Engineer: How does a small helical binder grip a surface where greasy side chains lie among hydroxyls, exposed backbone and charges? The target is an anti-anti-sigma regulatory factor from Cryptosporangium, and the minibinder has 66 residues.

Target sequence: MDNRTSRNGWHAPEARVRCAVAPGLVTITLNGEIDLLVIESLDQALATVGEAQPADAVVDLGGVTFIGSQALSFLVRLHHLTAEQGRLTTLHNVPPMVRKAMVTVGLDLLFALEEGGISGQRPGE

Starting binder: SKEARLAALEKLLARAQKQLAINQQRLKDLVEDGGGTIAEIRQTKYLIDVLQGVIDELKERIAEEQ

Structure prediction before any mutation:
């Protein structure tokens, strides 16, 4: 089995920003430190969501270890983009440190984080 | 609606601006009074940075809606 059939390589570090597109839904997975070093990847994710509109967006934050202003700005832009089309942006698996930063800046108004720790709830199994 | 989106953005901007002012004053107090720990100063600077970024983004979204 060669490297061509293993597109990401056996030991490649997990990407900090990944997108998966499905009909009417874009899933964005954030991992590690989300700061200015990934701004181009965040911009690409926004472009992908924009091209998929009308579509809902889901952001999986379970692997995030640090959130910078660029990541919070990304969440604002994403919410605005979907809201323009009457669609939703939802956040999954929000770590406590991310939740604290979001509440501090007031982003709870956009994402309903005050409903407690259930925002990290698993998909409807 | 455009009006509902604008109202939400402006409400969020006002909250973020208030929090920025609070944290800017806190940083001044921690540094000038000499009573702030390194950890407290670092956290306050972090909050100022994320608040400034969100404020800038909200201003751009508001301008786009108008």
């Amino acid at each position: 089995m060669d490297n061509r059939t293993s597109r990401n390589g056996w030991h490649a570090p997990e990407a900090r920003v990944r997108c998966a597109v499905a009909p009417g839904l874009v899933t964005i997975t954030l991992n590690g430190e989300i700061d200015l070093l990934v701004i181009e990847s965040l911009d690409q994710a926004l472009a992908t969501v924009g091209e998929a509109q009308p579509a809902d967006a889901v952001v999986d934050l379970g692997g995030v270890t640090f959130i910078g202003s660029q990541a919070l700005s990304f969440l604002v832009r994403l919410h605005h983009l979907t809201a323009e089309q009457g669609r939703l942006t939802t956040l999954h698996n929000v770590p406590p440190m991310v939740r604290k930063a979001m509440v501090t800046v007031g982003l709870d108004l956009l994402f309903a984080l005050e409903e407690g720790g259930i925002s990290g709830q698993r998909p409807g199994e | 609606s455009k009006e509902a989106r604008l109202a939400a953005l402006e409400k969020l901007l006002a909250r973020a601006q208030k929090q920025l002012a609070i944290n800017q004053q806190r940083l001044k107090d921690l540094v000038e009074d000499g009573g702030g720990t390194i950890a407290e100063i670092r956290q306050t600077k972090y909050l100022i940075d994320v608040l400034q970024g969100v404020i800038d983004e909200l201003k751009e979204r508001i301008a786009e809606e108008q």

Analyst: It has to cover nonpolar surface while compensating any polar group it takes away from water. All structures and binding effects here are inferred by computation, not observed. Each mutant is built on and compared with the baseline, the best design so far.

Engineer: Binder Leu58, on helix 2, only grazes target Val76. Is it correct to say that Leu58 to Met outperforms the starting baseline?

Analyst: No, it is predicted to underperform. Methionine brushes target Val76 and Leu107 without settling against either, so its extra flexibility probably buys little. Leu58 stays.

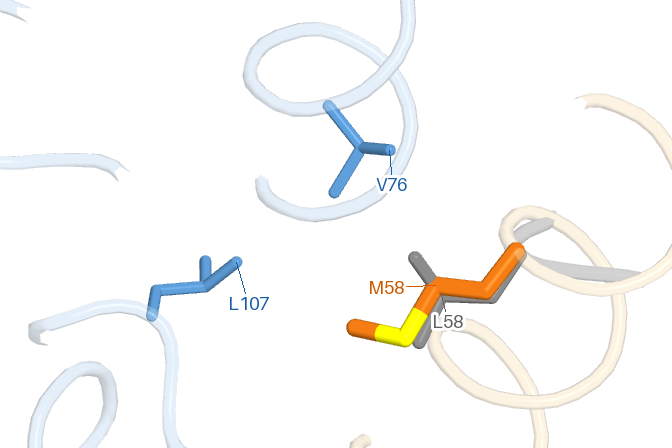
Leu58 to Met beside target Val76 and Leu107, with the old side chain gray, the new one orange and target residues blue. Only one of the repeated predictions is pictured each time, with dashes for its possible hydrogen bonds; only those that persist from model to model count as bonds in the text.

Engineer: Binder Leu12, on helix 1, rests against target Gly106, Leu107 and Leu110, and binder Arg61, on helix 2, against target His80. Does Leu12 to Tyr with Arg61 to Lys outperform the baseline?

Analyst: No, it underperforms badly in the prediction, which finds no reliable placement for the binder. Tyrosine may be too bulky for that nonpolar patch, but the two replacements cannot be judged separately.

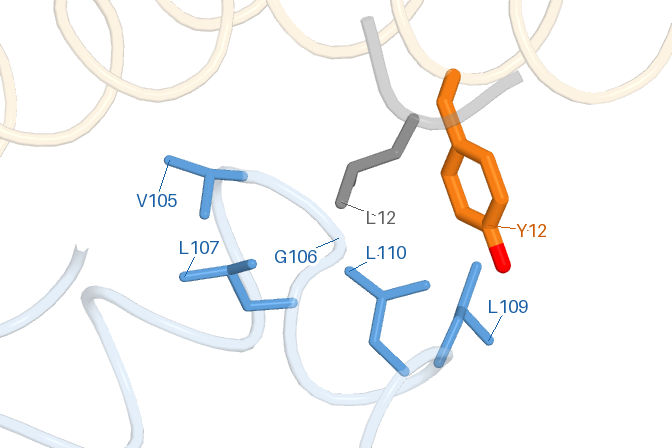
Leu12 to Tyr, with target Gly106, Leu107 and Leu110.

Engineer: On helix 2, binder Gln43 skims target Lys100, and binder Glu64 lies near the like charge of target Glu84. Is Gln43 to Glu with Glu64 to Thr an improvement?

Analyst: No, a large predicted regression. Glu43 hydrogen-bonds to target Ser69 and Gln70, Thr64 has no steady partner, and binder Arg15 loses its packing against target Leu109. The new bonds may come with a less favorable seating of the binder.

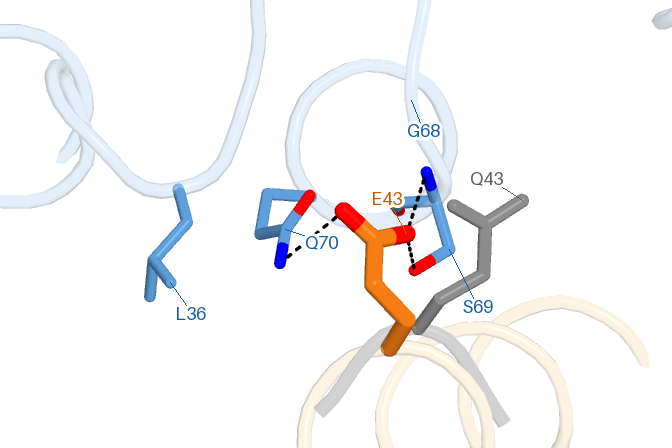
Gln43 to Glu near target Ser69 and Gln70, with the old binder laid onto the new pose.

Engineer: Binder Leu51, on helix 2, sits against target Val105. How does Leu51 to Met change affinity?

Analyst: It is expected to lower it, although methionine reaches both target Thr104 and Val105. The contacts alone do not explain the loss.

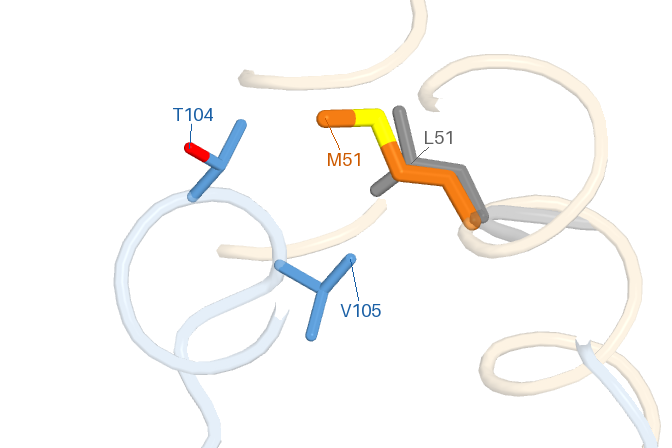
Leu51 to Met, with target Thr104 and Val105.

Engineer: Binder Asp49, on helix 2, has only glancing contact with target Ser69. What does Asp49 to Glu do to the interaction?

Analyst: It loosens the modelled interaction greatly, leaving the binding arrangement uncertain. The charge is unchanged, so length may matter, though such a faint contact hardly explains the effect.

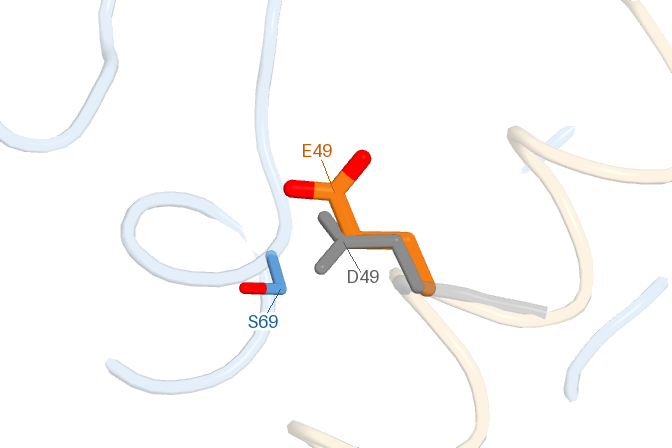
Asp49 to Glu, with target Ser69.

Engineer: Binder Tyr46, on helix 2, lies against target Phe66 and hydrogen-bonds to the backbone of target Ile67. Is Tyr46 to Ile tolerated without loss of affinity?

Analyst: No, predicted affinity falls sharply, and no dependable complex emerges. Isoleucine has neither an aromatic ring nor a hydroxyl, so it probably gives up both ways of holding this target loop.

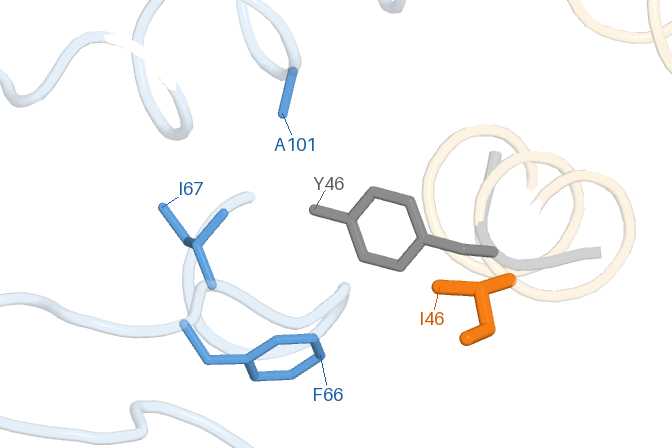
Tyr46 to Ile laid onto the earlier design's pose, with target Phe66, Ile67 and Ala101.

Engineer: Binder Arg15, on helix 1, forms a salt bridge with target Asp108 and leans on target Leu109. Is it correct that Arg15 to His outperforms the baseline?

Analyst: Correct, it is predicted to outperform it. Histidine instead hydrogen-bonds to the backbone of target Thr104 and rests against target Gly106. A compact ring may suit this stretch of backbone better than a long, mobile arginine. His15 joins the baseline.

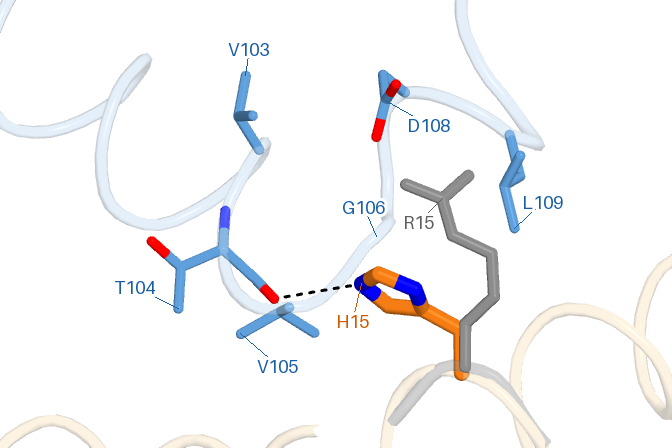
Arg15 to His, with target Thr104, Gly106, Asp108 and Leu109.

Engineer: Binder Ala16, on helix 1, grazes target Val105. Binder Glu65, on helix 2, packs and hydrogen-bonds with target His80, near target Glu84. Does Ala16 to Ile with Glu65 to Asp outperform the baseline?

Analyst: No, computed binding is far worse. Ile16 still only grazes the valine, while Asp65 loses the histidine and remains near the like charge. Binder His15 also loses its backbone bond, and binder Tyr46 a contact with target Ala101. Aspartate may be too short, though isoleucine could share the blame.

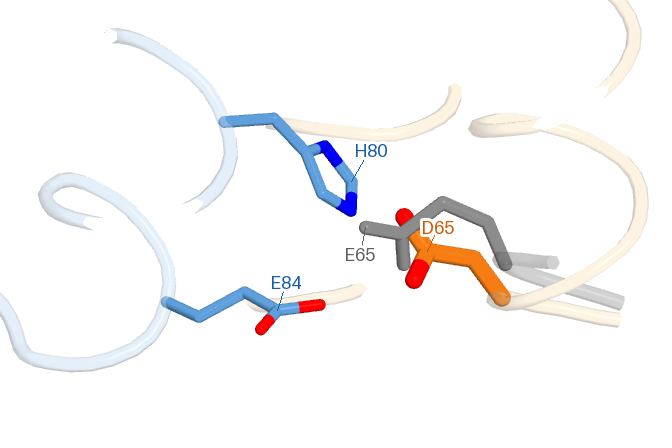
Glu65 to Asp, with target His80 and Glu84.

Engineer: Binder Val50, on helix 2, nestles against target Ser69 and Leu72. Does Val50 to Thr improve binding?

Analyst: No, the prediction is a regression. Threonine keeps both contacts, but binder Tyr46 loses target Ala101. The shapes are similar, so the likely cost is putting a hydroxyl beside the target's leucine.

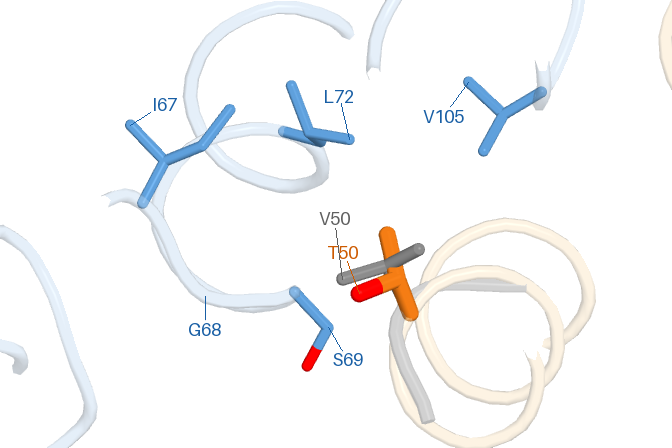
Val50 to Thr, with target Ser69 and Leu72.

Engineer: Binder Ala16 skims target Val105, and binder Arg61 meets target His80. How does Ala16 to Lys with Arg61 to Glu change affinity?

Analyst: It is expected to lower it greatly, and the binder cannot be placed with confidence. A charge beside the target's valine or the charge reversal at binder position 61 could be responsible.

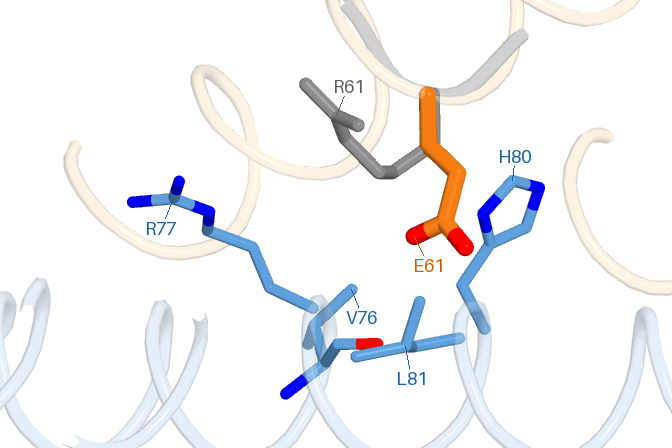
Arg61 to Glu laid onto the earlier design's pose, with target Val76, Arg77 and His80.

Engineer: What does Arg61 to Leu do to the interaction, given that this binder arginine rests on target His80?

Analyst: It tightens the modelled interaction. Leucine fits against target Val76, Arg77 and His80. Binder Glu60 and Glu64 gain salt bridges to target Arg77, and Glu64 is no longer close to target Glu84. Removing a positive charge near the target's arginine plausibly helps both packing and pairing. Leu61 is carried forward.

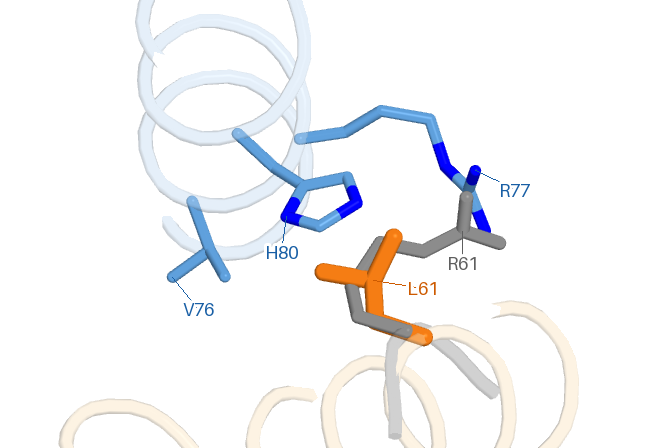
Arg61 to Leu, with target Val76, Arg77 and His80.

Engineer: Binder Leu47, on helix 2, touches target Thr104, while binder Leu61 covers target Val76, Arg77 and His80. Is Leu47 to Asn with Leu61 to Ile tolerated?

Analyst: Yes, and predicted affinity even improves. Both positions keep their partners. Binder Val50 gains target Val105, while binder His15 lets go of target Thr104 and Gly106. Helix 2 may seat better, though this mutant alone cannot say which replacement helps. Both enter the baseline.

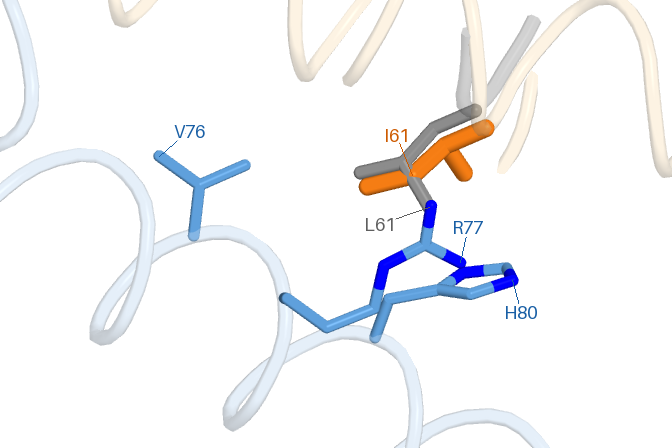
Leu61 to Ile, with target Val76, Arg77 and His80.

Engineer: Binder Glu57, on helix 2, lies across target Ser73, Val76 and Arg77, forming a salt bridge with the arginine. Is it correct that Glu57 to Ala outperforms the baseline?

Analyst: No, predicted performance is on par. Alanine keeps only target Ser73, and binder Glu64 also loses its bridge to target Arg77. These bridges may contribute little net energy, as is common where water competes. Glu57 stays.

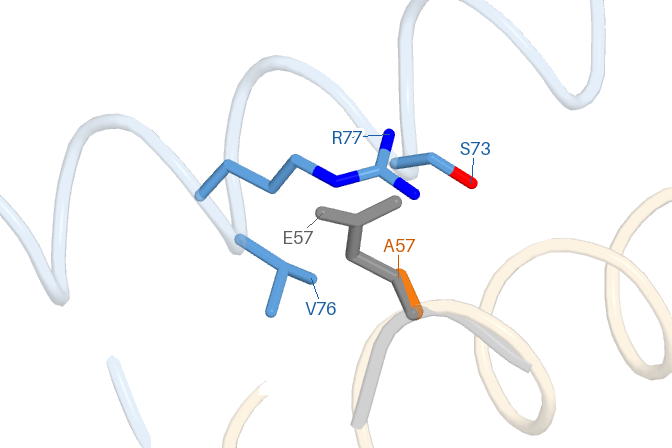
Glu57 to Ala, with target Ser73, Val76 and Arg77.

Engineer: Starting from that same salt-bridged glutamate, does Glu57 to His outperform the baseline?

Analyst: No, it is predicted to underperform. Histidine also keeps only target Ser73. Binder Leu9 and Val50 gain target His80 and Gly68 respectively, but binder Gly53 loses its backbone hydrogen bond to target Ser73. Binder Leu58 loses target Val76, and binder Glu60 its bridge. Since alanine is tolerated, the ring probably disturbs how the helix sits.

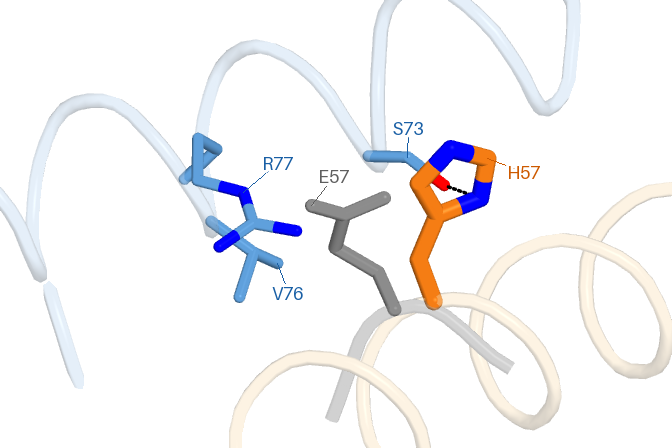
Glu57 to His, with target Ser73, Val76 and Arg77.

Engineer: Binder Ile61 contacts target Val76, Arg77 and His80. Does Ile61 to Leu represent an improvement?

Analyst: No, computed binding is neither better nor worse, and leucine meets the same residues. Either shape seems to serve, which points to binder Asn47 as the likelier source of the earlier paired gain. Ile61 stays.

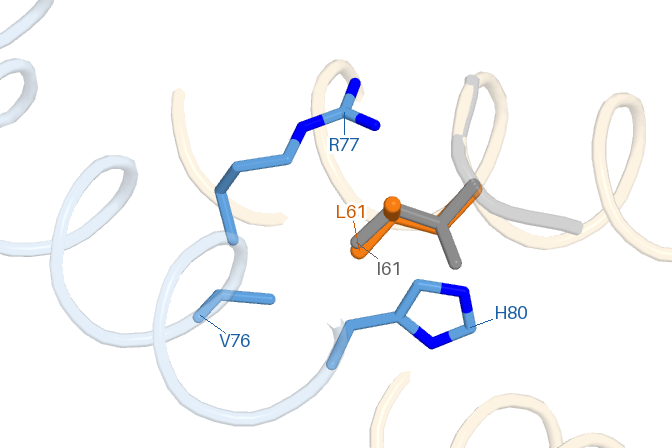
Ile61 to Leu, with target Val76, Arg77 and His80.

Engineer: Binder Val54, on helix 2, presses against target Leu72 and Val105. How does Val54 to Glu change affinity?

Analyst: It is predicted to lower it severely, with no trustworthy bound arrangement. Burying a carboxylate between nonpolar side chains would strip away its water without offering a partner.

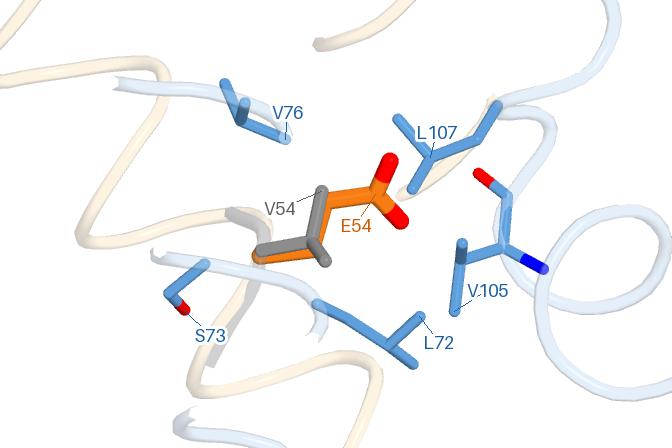
Val54 to Glu laid onto the earlier design's pose, with target Leu72 and Val105.

Engineer: Binder Gln19, on helix 1, just reaches target Thr104, and binder Glu57 spans target Ser73, Val76 and Arg77. What does Gln19 to Ala with Glu57 to Tyr do?

Analyst: It greatly loosens the modelled interaction. Ala19 still grazes the threonine, and Tyr57 keeps the packing without the salt bridge. Binder Leu12 and His15 gain target Leu107 and Gly106 respectively, while binder Leu58 loses target Val76. A ring may again shift the helix, but Ala19 cannot be cleared.

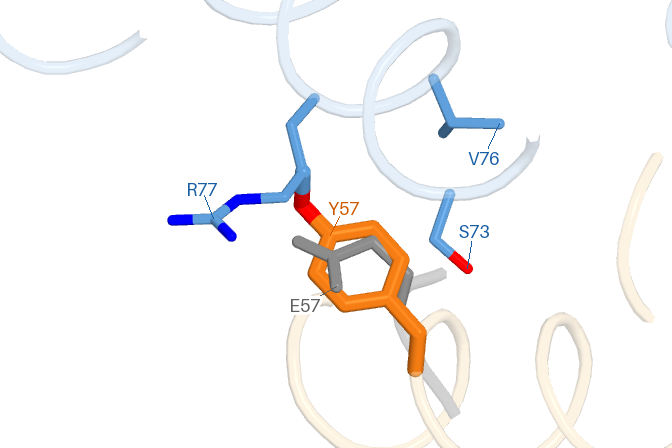
Glu57 to Tyr, with target Ser73, Val76 and Arg77.

Engineer: Binder His15 now rests against target Leu109. Is His15 to Trp tolerated without loss of affinity?

Analyst: Yes, with predicted affinity about unchanged. Tryptophan spreads over target Thr104, Val105 and Gly106, apparently trading one patch for another of similar worth. His15 stays.

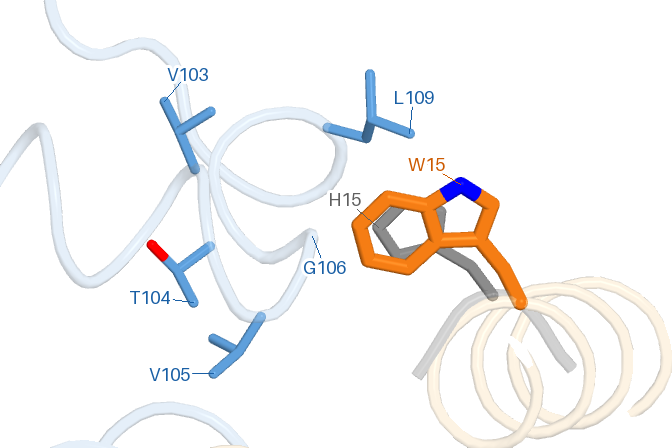
His15 to Trp, with target Thr104, Val105, Gly106 and Leu109.

Engineer: Which design comes out best overall?

Analyst: The one carrying Arg15 to His, Leu47 to Asn and Arg61 to Ile. It is predicted to bind far better than the start, with a confidently modelled interface.

Final binder: SKEARLAALEKLLAHAQKQLAINQQRLKDLVEDGGGTIAEIRQTKYNIDVLQGVIDELKEIIAEEQ

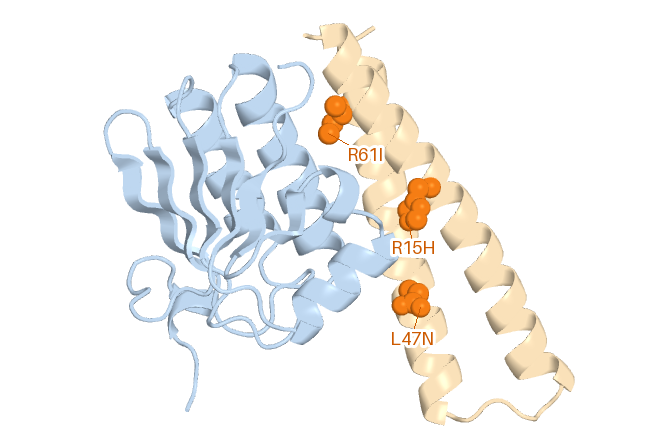
The whole final complex, with the target pale blue, the binder pale orange and side chains that differ from the start as orange spheres.

Engineer: What does this target want from a binder?

Analyst: The predictions favor a nonpolar stripe along helix 2, with binder Val50, Leu51, Val54 and Leu58 covering target Leu72, Val76 and Val105. At one end, binder Tyr46 offers a ring and a hydroxyl to target Phe66 and Ile67. At the other, binder position 61 does best with leucine or isoleucine against target Val76, Arg77 and His80, while nearby binder glutamates pair with the arginine and histidine. Asparagine appears to suit binder position 47, beside target Thor104.

On helix 1, binder Leu12 lies against target Gly106 and Leu110. Binder position 15 favors histidine over arginine and also accepts tryptophan.

The predictions argue against polarity at binder position 50, negative charge at 54, methionine at 51 or 58, isoleucine at 46 and lengthening Asp49. Binder position 57 accepts glutamate or alanine, but histidine is disfavored there and tyrosine is suspect. Extra contacts are not enough in themselves, and appear to help only when the central helix stays well seated.